The target is a plasmid stabilization protein from Reichenbachiella.

Target sequence: MAYAVEITKAAEEDIRDAYLFYTEQNNGLGHAFEVRLQQAIDSIHTFPFKSQTRFEQTRIIYLKKFPYGVHFRIDKSNSTILIVAVFHTSRDSDLWTTR

Starting nanobody, numbered sequentially along the chain: QVQLVESGGGSVQAGGSLRLSCAASGNISSIYTMGWFRQGPGKEREGVASINLGDGDTYYTDSVKGRFTISQDNAKNTIYLQMNSLKPEDTAMYFCAGFTFPLFRDGKLSREEYWGRGTQVTVSS

Backbone model:
Amino acid sequence: MAYAVEITKAAEEDIRDAYLFYTEQNNGLGHAFEVRLQQAIDSIHTFPFKSQTRFEQTRIIYLKKFPYGVHFRIDKSNSTILIVAVFHTSRDSDLWTTR
Amino acid sequence: QVQLVESGGGSVQAGGSLRLSCAASGNISSIYTMGWFRQGPGKEREGVASINLGDGDTYYTDSVKGRFTISQDNAKNTIYLQMNSLKPEDTAMYFCAGFTFPLFRDGKLSREEYWGRGTQVTVSS
């Protein structure tokens, strides 16, 4: 239950890139993206085992209203969840292995 | 400080319904998400349902989808869990929880958690 949630620098860069993409269209859209992202992260923290693994040990939860998925892994032995990517749903799945 | 008080637990026959309530008080302006968790005999505590207090979005664990409904009243100080079509495996201590907005600091998630004392739900076959 009390899993620590951590994020890689690569995933932080993914978030920044997505946020900038939407903010350049308008500030309200960047804010809406951020809210939906934080809701997805909260869901991972609250329901870490709800999603099924998609690739090896990586699980994905999708944002509402935005075409992005949060990719994460669960390390039960250390009670740690690691967010490794935040990708647009249209991105090539071969990129998932680079994370 | 935040206090969460659950009510509405009890005993019911399989197929029956119960409605749990959780009243929040104190410095509640920082609470972003509220939810219900449960712990059955010999089991780990698990999330059941949650609701975002700002936009009303809800999440459910798969075993309760279609049977349980989380909601908030207009005052946003109370959440409910309507539990229909109850099964013996729903027997558990049910806890209300509240969480502050999740933030990352130095690559780690930071948020505060507040928990009620729980209310027992028992479903007999």

All structures and binding effects described here are computed predictions rather than measurements.

The first step is F104Y in the binder's CDR3, where F104 lies against target V5, E6, I7, I41 and I83. With F104Y in place, predicted binding is weaker than for the starting sequence, which remains the parent. The variant has no reliable pose, but the added hydroxyl may be awkward to bury in this largely nonpolar patch.

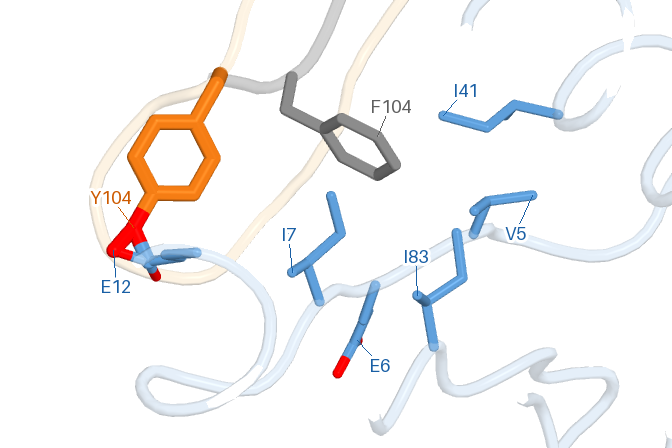
F104Y near target V5, E6, I7, E12, I41 and I83, with the old side chain gray, the new one orange and target residues blue. The close-ups each come from a single predicted structure, whose polar contacts are dashed; the text counts only contacts that most of the models share.

The next substitution is K108R in CDR3, whose lysine touches target E6. Applied to the parent sequence, K108R strongly favors predicted binding and is carried forward. R108 itself makes no lasting contact, but the binder shifts: its Y32 meets target V35 and Q38, and its F99 meets target D42. Binder D55 loses a hydrogen bond to target Q39, and binder D57 its salt bridge to target R36. The gain probably comes from this repositioning, although the contacts do not show why arginine prompts it.

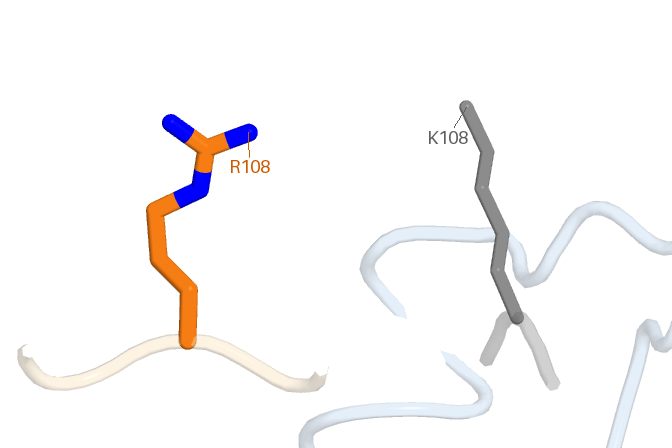
K108R, with the old binder superimposed on the new pose and no target residue close enough to draw.

The third step combines Y32G in CDR1 with F99L and L109M in CDR3. Y32 covers target V35, Q38 and Q39, F99 rests on target D42 and H45, and L109 now touches target E12 and I15. If these substitutions are introduced, the predicted verdict is severe impairment, so the parent stands. L99 and M109 keep their packing partners, but G32 has none, and the backbone hydrogen bonds from positions 32 and 99 disappear. Removing the tyrosine ring is a plausible cause, though the effects cannot be separated.

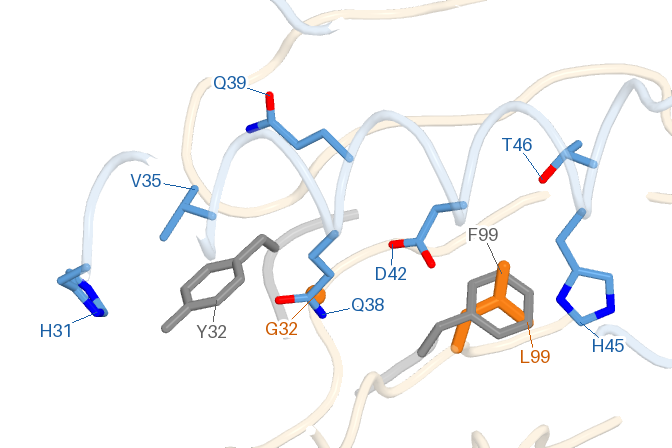
F99L and Y32G beside target H31, V35, Q38, Q39, D42, H45 and T46.

In CDR2, N52G replaces an asparagine that leans on target Q39. Applied to this binder, N52G is predicted to be highly detrimental and is dropped. No dependable pose emerges. Glycine offers Q39 no side chain and may also make the loop too flexible.

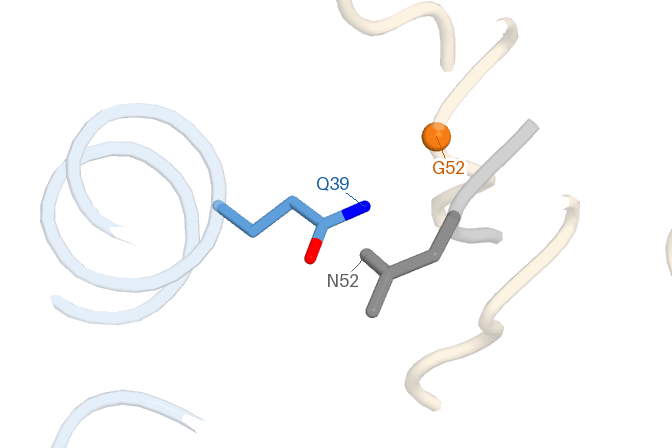
N52G beside target Q39.

Step five joins L53F in CDR2 with F101Y and E113D in CDR3. L53 only grazes target Q39, and E113 touches target H45. F101 sits among target I7, L37, Q38 and I41, with a backbone hydrogen bond to Q38. The resulting nanobody is predicted to be a much looser binder than the parent sequence and is set aside. Its placement is uncertain. A hydroxyl at 101 may suit its nonpolar neighbors poorly, but either of the other substitutions could be responsible.

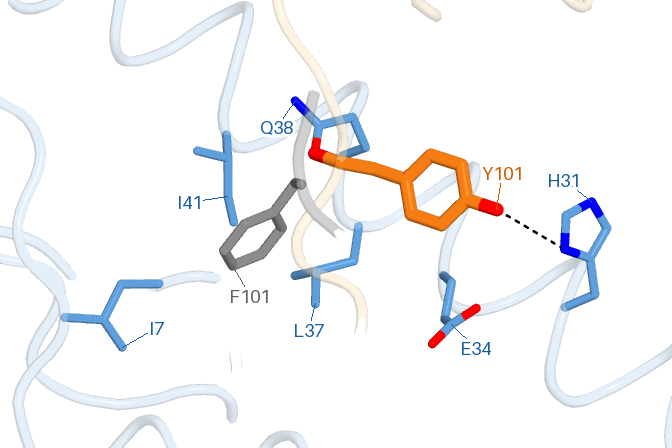
F101Y among target I7, H31, E34, L37, Q38 and I41.

N52E returns to the CDR2 asparagine that touches target Q39. The binder with N52E is expected to bind more avidly than the parent sequence, and becomes the new parent. E52 keeps the Q39 contact and adds a salt bridge to target K64, suggesting that a longer, acidic side chain complements this basic loop residue. Elsewhere, binder G107 gains a backbone hydrogen bond to target R16, while binder R111 leaves target V5.

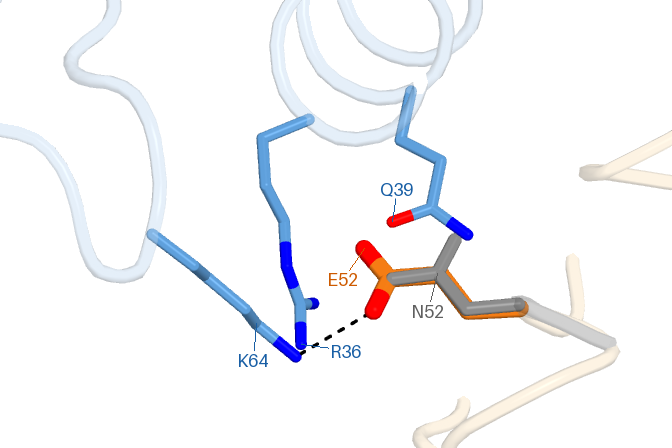
N52E with target R36, Q39 and K64.

Next comes R111Y in CDR3. The arginine lies against target I41 and H45, hydrogen-bonds to H45 and forms a salt bridge with target D42. With R111Y in place, predicted binding is far weaker, and the parent is unchanged. The model cannot place this variant with confidence. Tyrosine gives up the charge pairing, and in this sequence context apparently nothing compensates.

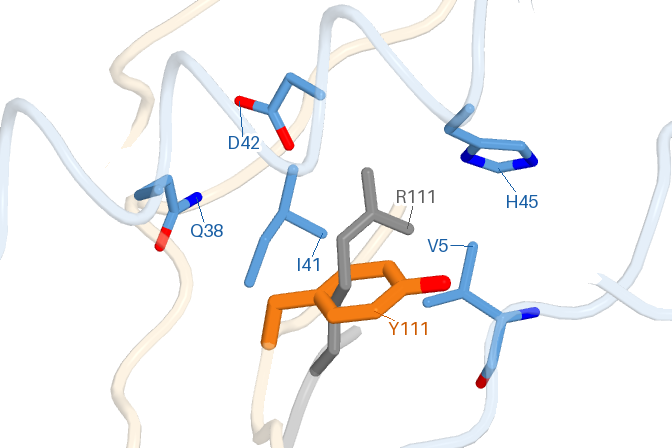
R111Y superimposed on the earlier pose, with target V5, Q38, I41, D42 and H45.

F101L changes the CDR3 ring that contacts target I7, L37, Q38 and I41. Applied to the parent sequence, it strongly disfavors predicted binding and is not adopted. There is no trustworthy pose to inspect. With the rest of the loop as it stands, the smaller leucine may fail to anchor CDR3.

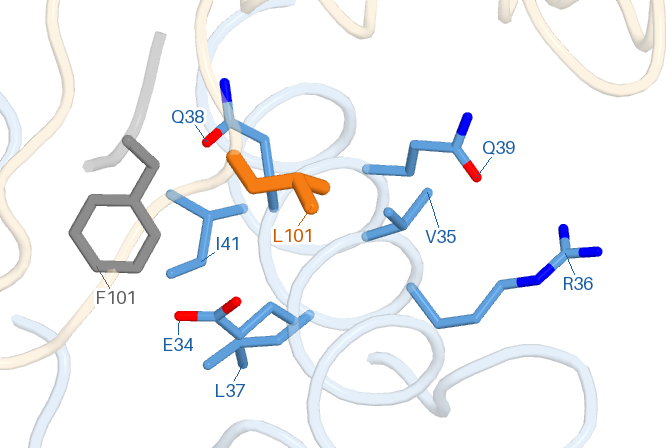
F101L superimposed on the earlier pose, with target E34 through Q39 and I41.

Step nine introduces L53Y and D57N in CDR2 and D106L in CDR3. L53 brushes target Q39, D57 forms a salt bridge with target K64, and D106 has no stable partner. The predicted verdict is a large impairment, so the parent stays. No clear pose results. Neutralizing D57 removes a charge pair, but the added bulk at 53 or the nonpolar residue at 106 could also matter.

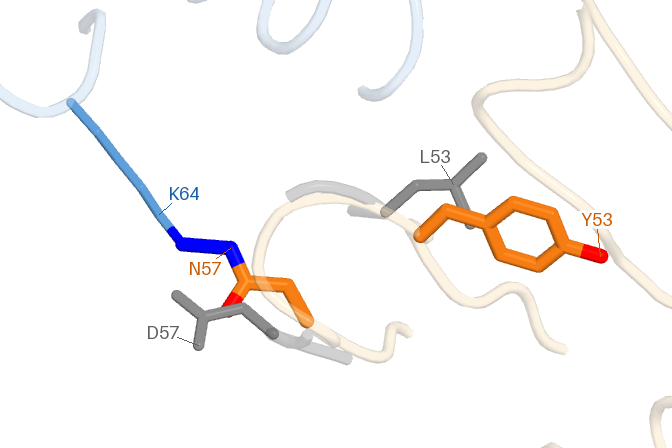
D57N and L53Y, with target K64.

The following step combines T33Q in CDR1, D55W in CDR2 and R111H in CDR3. T33 hydrogen-bonds to target D42, while D55 and R111 form salt bridges with target R36 and D42, respectively. Together, the substitutions are predicted to be very detrimental and are discarded. The binder finds no convincing placement. Three polar interactions are disturbed at once, so the cost cannot be assigned to any one.

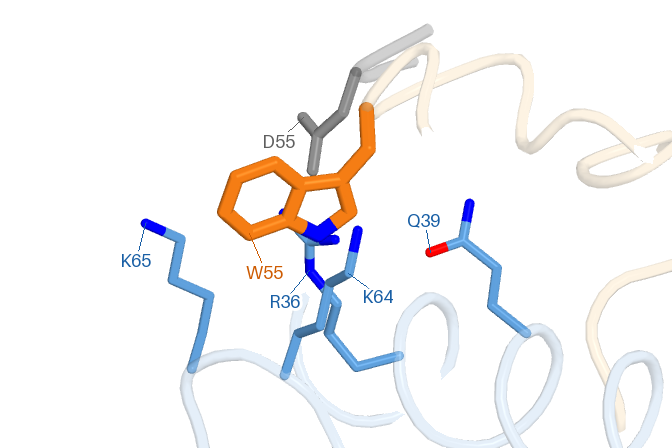
D55W superimposed on the earlier pose, with target R36, Q39, K64 and K65.

Y32K is evaluated next, replacing the CDR1 tyrosine that spans target V35, Q38 and Q39 and bonds to Q39 through its backbone. The result is a much looser predicted binder, and the parent is retained. K32 scarcely reaches Q38, and the pose moves. Binder D57 regains target R36, but binder E52 loses target K64 and binder F99 leaves target D42. Lysine, like glycine, lacks the broad ring that seems to seat CDR1 on this helix.

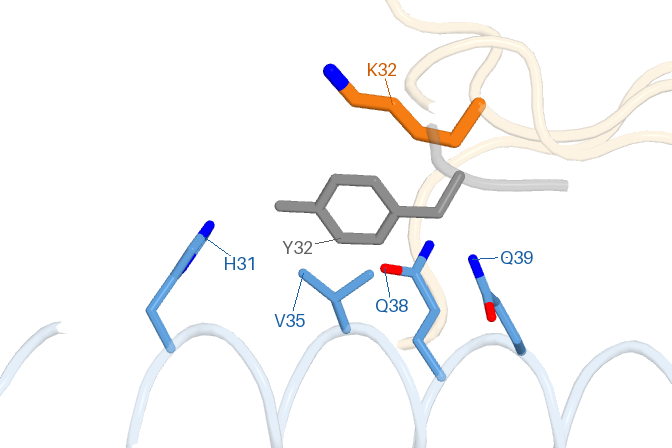
Y32K beside target H31, V35, Q38 and Q39.

F101W enlarges the CDR3 ring that sits among target I7, L37, Q38 and I41. This binder is expected to bind about as avidly as the parent sequence, which stays in place. W101 keeps its packing and backbone hydrogen bond with Q38 but loses the three aliphatic partners. The contacts do not explain why that loss costs so little.

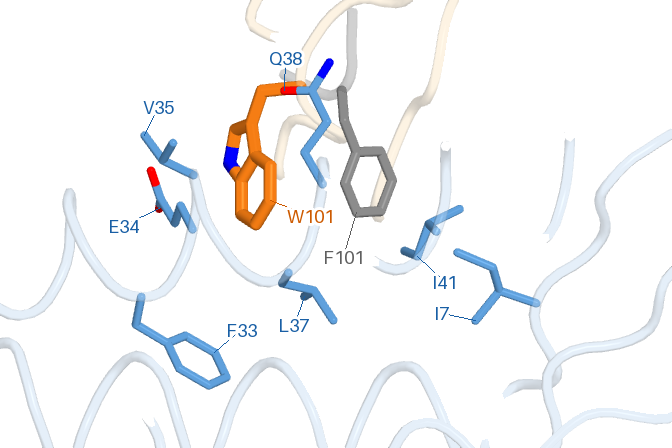
F101W with target I7, F33, E34, V35, L37, Q38 and I41.

L103K alters a CDR3 leucine resting on target Y19 and E34. With L103K in place, predicted binding is much weaker than for the parent sequence, so leucine remains. The pose is unresolved. Although lysine could in principle pair with E34, branched nonpolar packing against Y19 may be worth more.

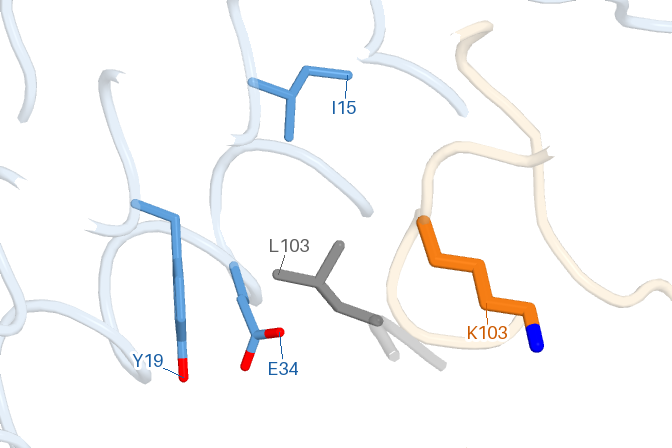
L103K superimposed on the earlier pose, with target I15, Y19 and E34.

Step fourteen combines T33R in CDR1, S50M in CDR2 and L103Y in CDR3. T33 hydrogen-bonds to target D42, S50 skims target T46 and F47, and L103 contacts target Y19 and E34. Applied to the parent sequence, the set heavily disfavors predicted binding and is not kept. No reliable pose is found. All three side chains grow, so crowding is plausible, though no single culprit can be identified.

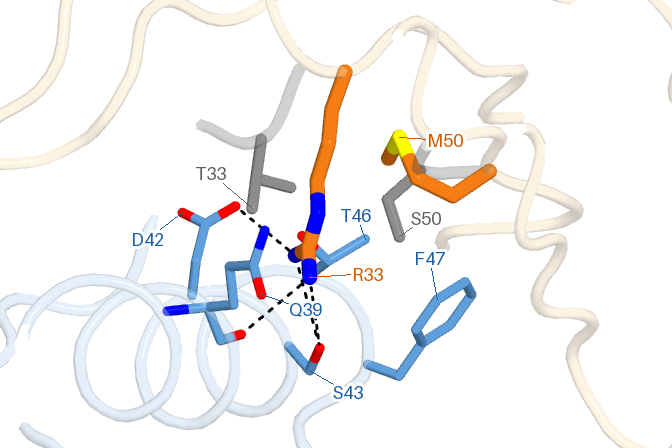
T33R and S50M near target Q39, D42, S43, T46 and F47.

The next step makes three CDR3 substitutions: F101L, P102L and R111Y. F101 contacts target I7, L37, Q38 and I41, P102 has no consistent partner, and R111 engages target I41, D42 and H45. If they are introduced together, the predicted verdict is improvement, and all three enter the parent sequence.

L101 retains L37 and Q38, including the backbone hydrogen bond, while L102 has no steady contact. Y111 lies across target V5, I41, D42 and H45 and hydrogen-bonds to D42. Binder S30 gains a backbone hydrogen bond to target Q38, and binder F37 and E113 make new contacts with target H45, while the links from binder L103 to target E34 and binder G107 to target R16 lapse. F101L and R111Y each fared badly alone, so their effects depend on context. Removing the proline may let the loop accommodate both, but no variant isolates that contribution.

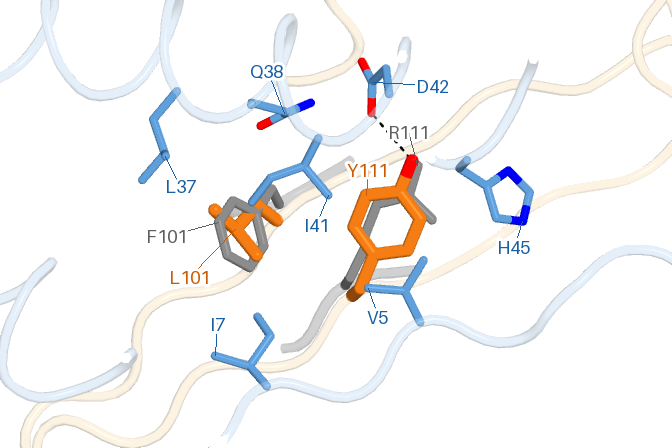
F101L and R111Y with target V5, I7, L37, Q38, I41, D42 and H45.

T100R replaces a CDR3 threonine in glancing contact with target Q38. Applied to this binder, it is predicted to be roughly neutral, and the parent keeps threonine. R100 also only grazes Q38, suggesting that this side chain contributes little to the interface.

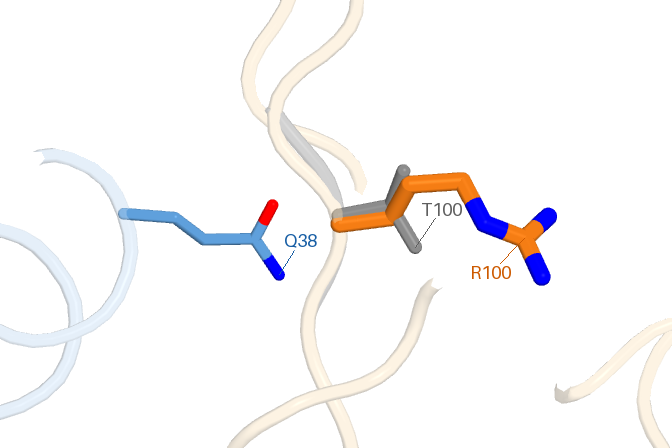
T100R beside target Q38.

L101F restores phenylalanine in CDR3, where leucine touches target L37 and Q38. The resulting nanobody is predicted to be a looser binder than the parent sequence, so L101 stays. F101 adds contacts with target I7, I15 and I41, but binder Y32 loses target Q39 and binder F37 loses target H45. Alongside L102 and Y111, the larger ring appears to gain local packing at the expense of fit elsewhere.

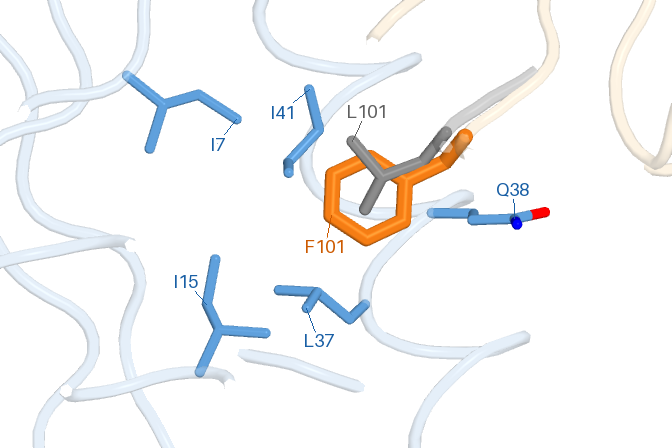
L101F among target I7, I15, L37, Q38 and I41.

The best design overall carries N52E, F101L, P102L, K108R and R111Y. Its modelled interface is confident, and its predicted binding is far stronger than that of the starting nanobody.

Final sequence: QVQLVESGGGSVQAGGSLRLSCAASGNISSIYTMGWFRQGPGKEREGVASIELGDGDTYYTDSVKGRFTISQDNAKNTIYLQMNSLKPEDTAMYFCAGFTLLLFRDGRLSYEEYWGRGTQVTVSS

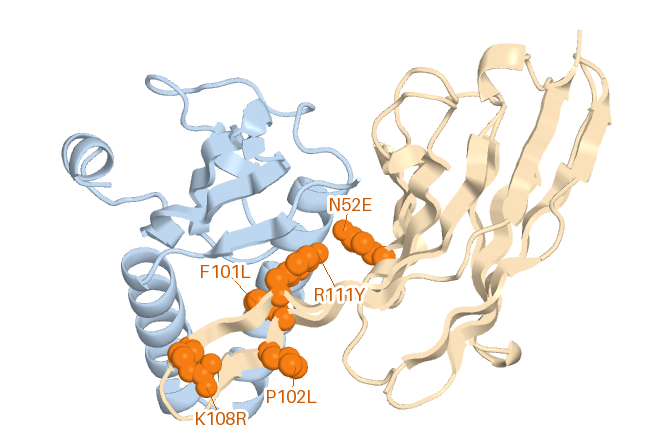
The final complex, with the target pale blue, the binder pale orange and the side chains that differ from the start as orange spheres.

The predictions favor a binder that covers the target's helical surface from V35 to T46. Binder position 32 suits an aromatic ring against target V35, Q38 and Q39, and the backbone at binder positions 30, 99 and 101 hydrogen-bonds to target Q38. Target D42 and H45 are met by the binder's small polar T33, aromatic F99 and Y111, and acidic E113, which bonds to H45. Nonpolar binder residues 101 and 109 cover target L37, I7 and I15. In CDR2, acidic side chains at 52, 55 and 57 complement target K64 and R36.

The predictions also favor arginine at binder position 108, apparently indirectly, and favor L101 and Y111 as a set with L102. They argue against introducing either L101 or Y111 alone, and against lysine at binder positions 32 or 103, glycine at 52 and, in the starting pose, tyrosine at 104. Extra contacts at one residue are not enough when they unseat the rest of the interface.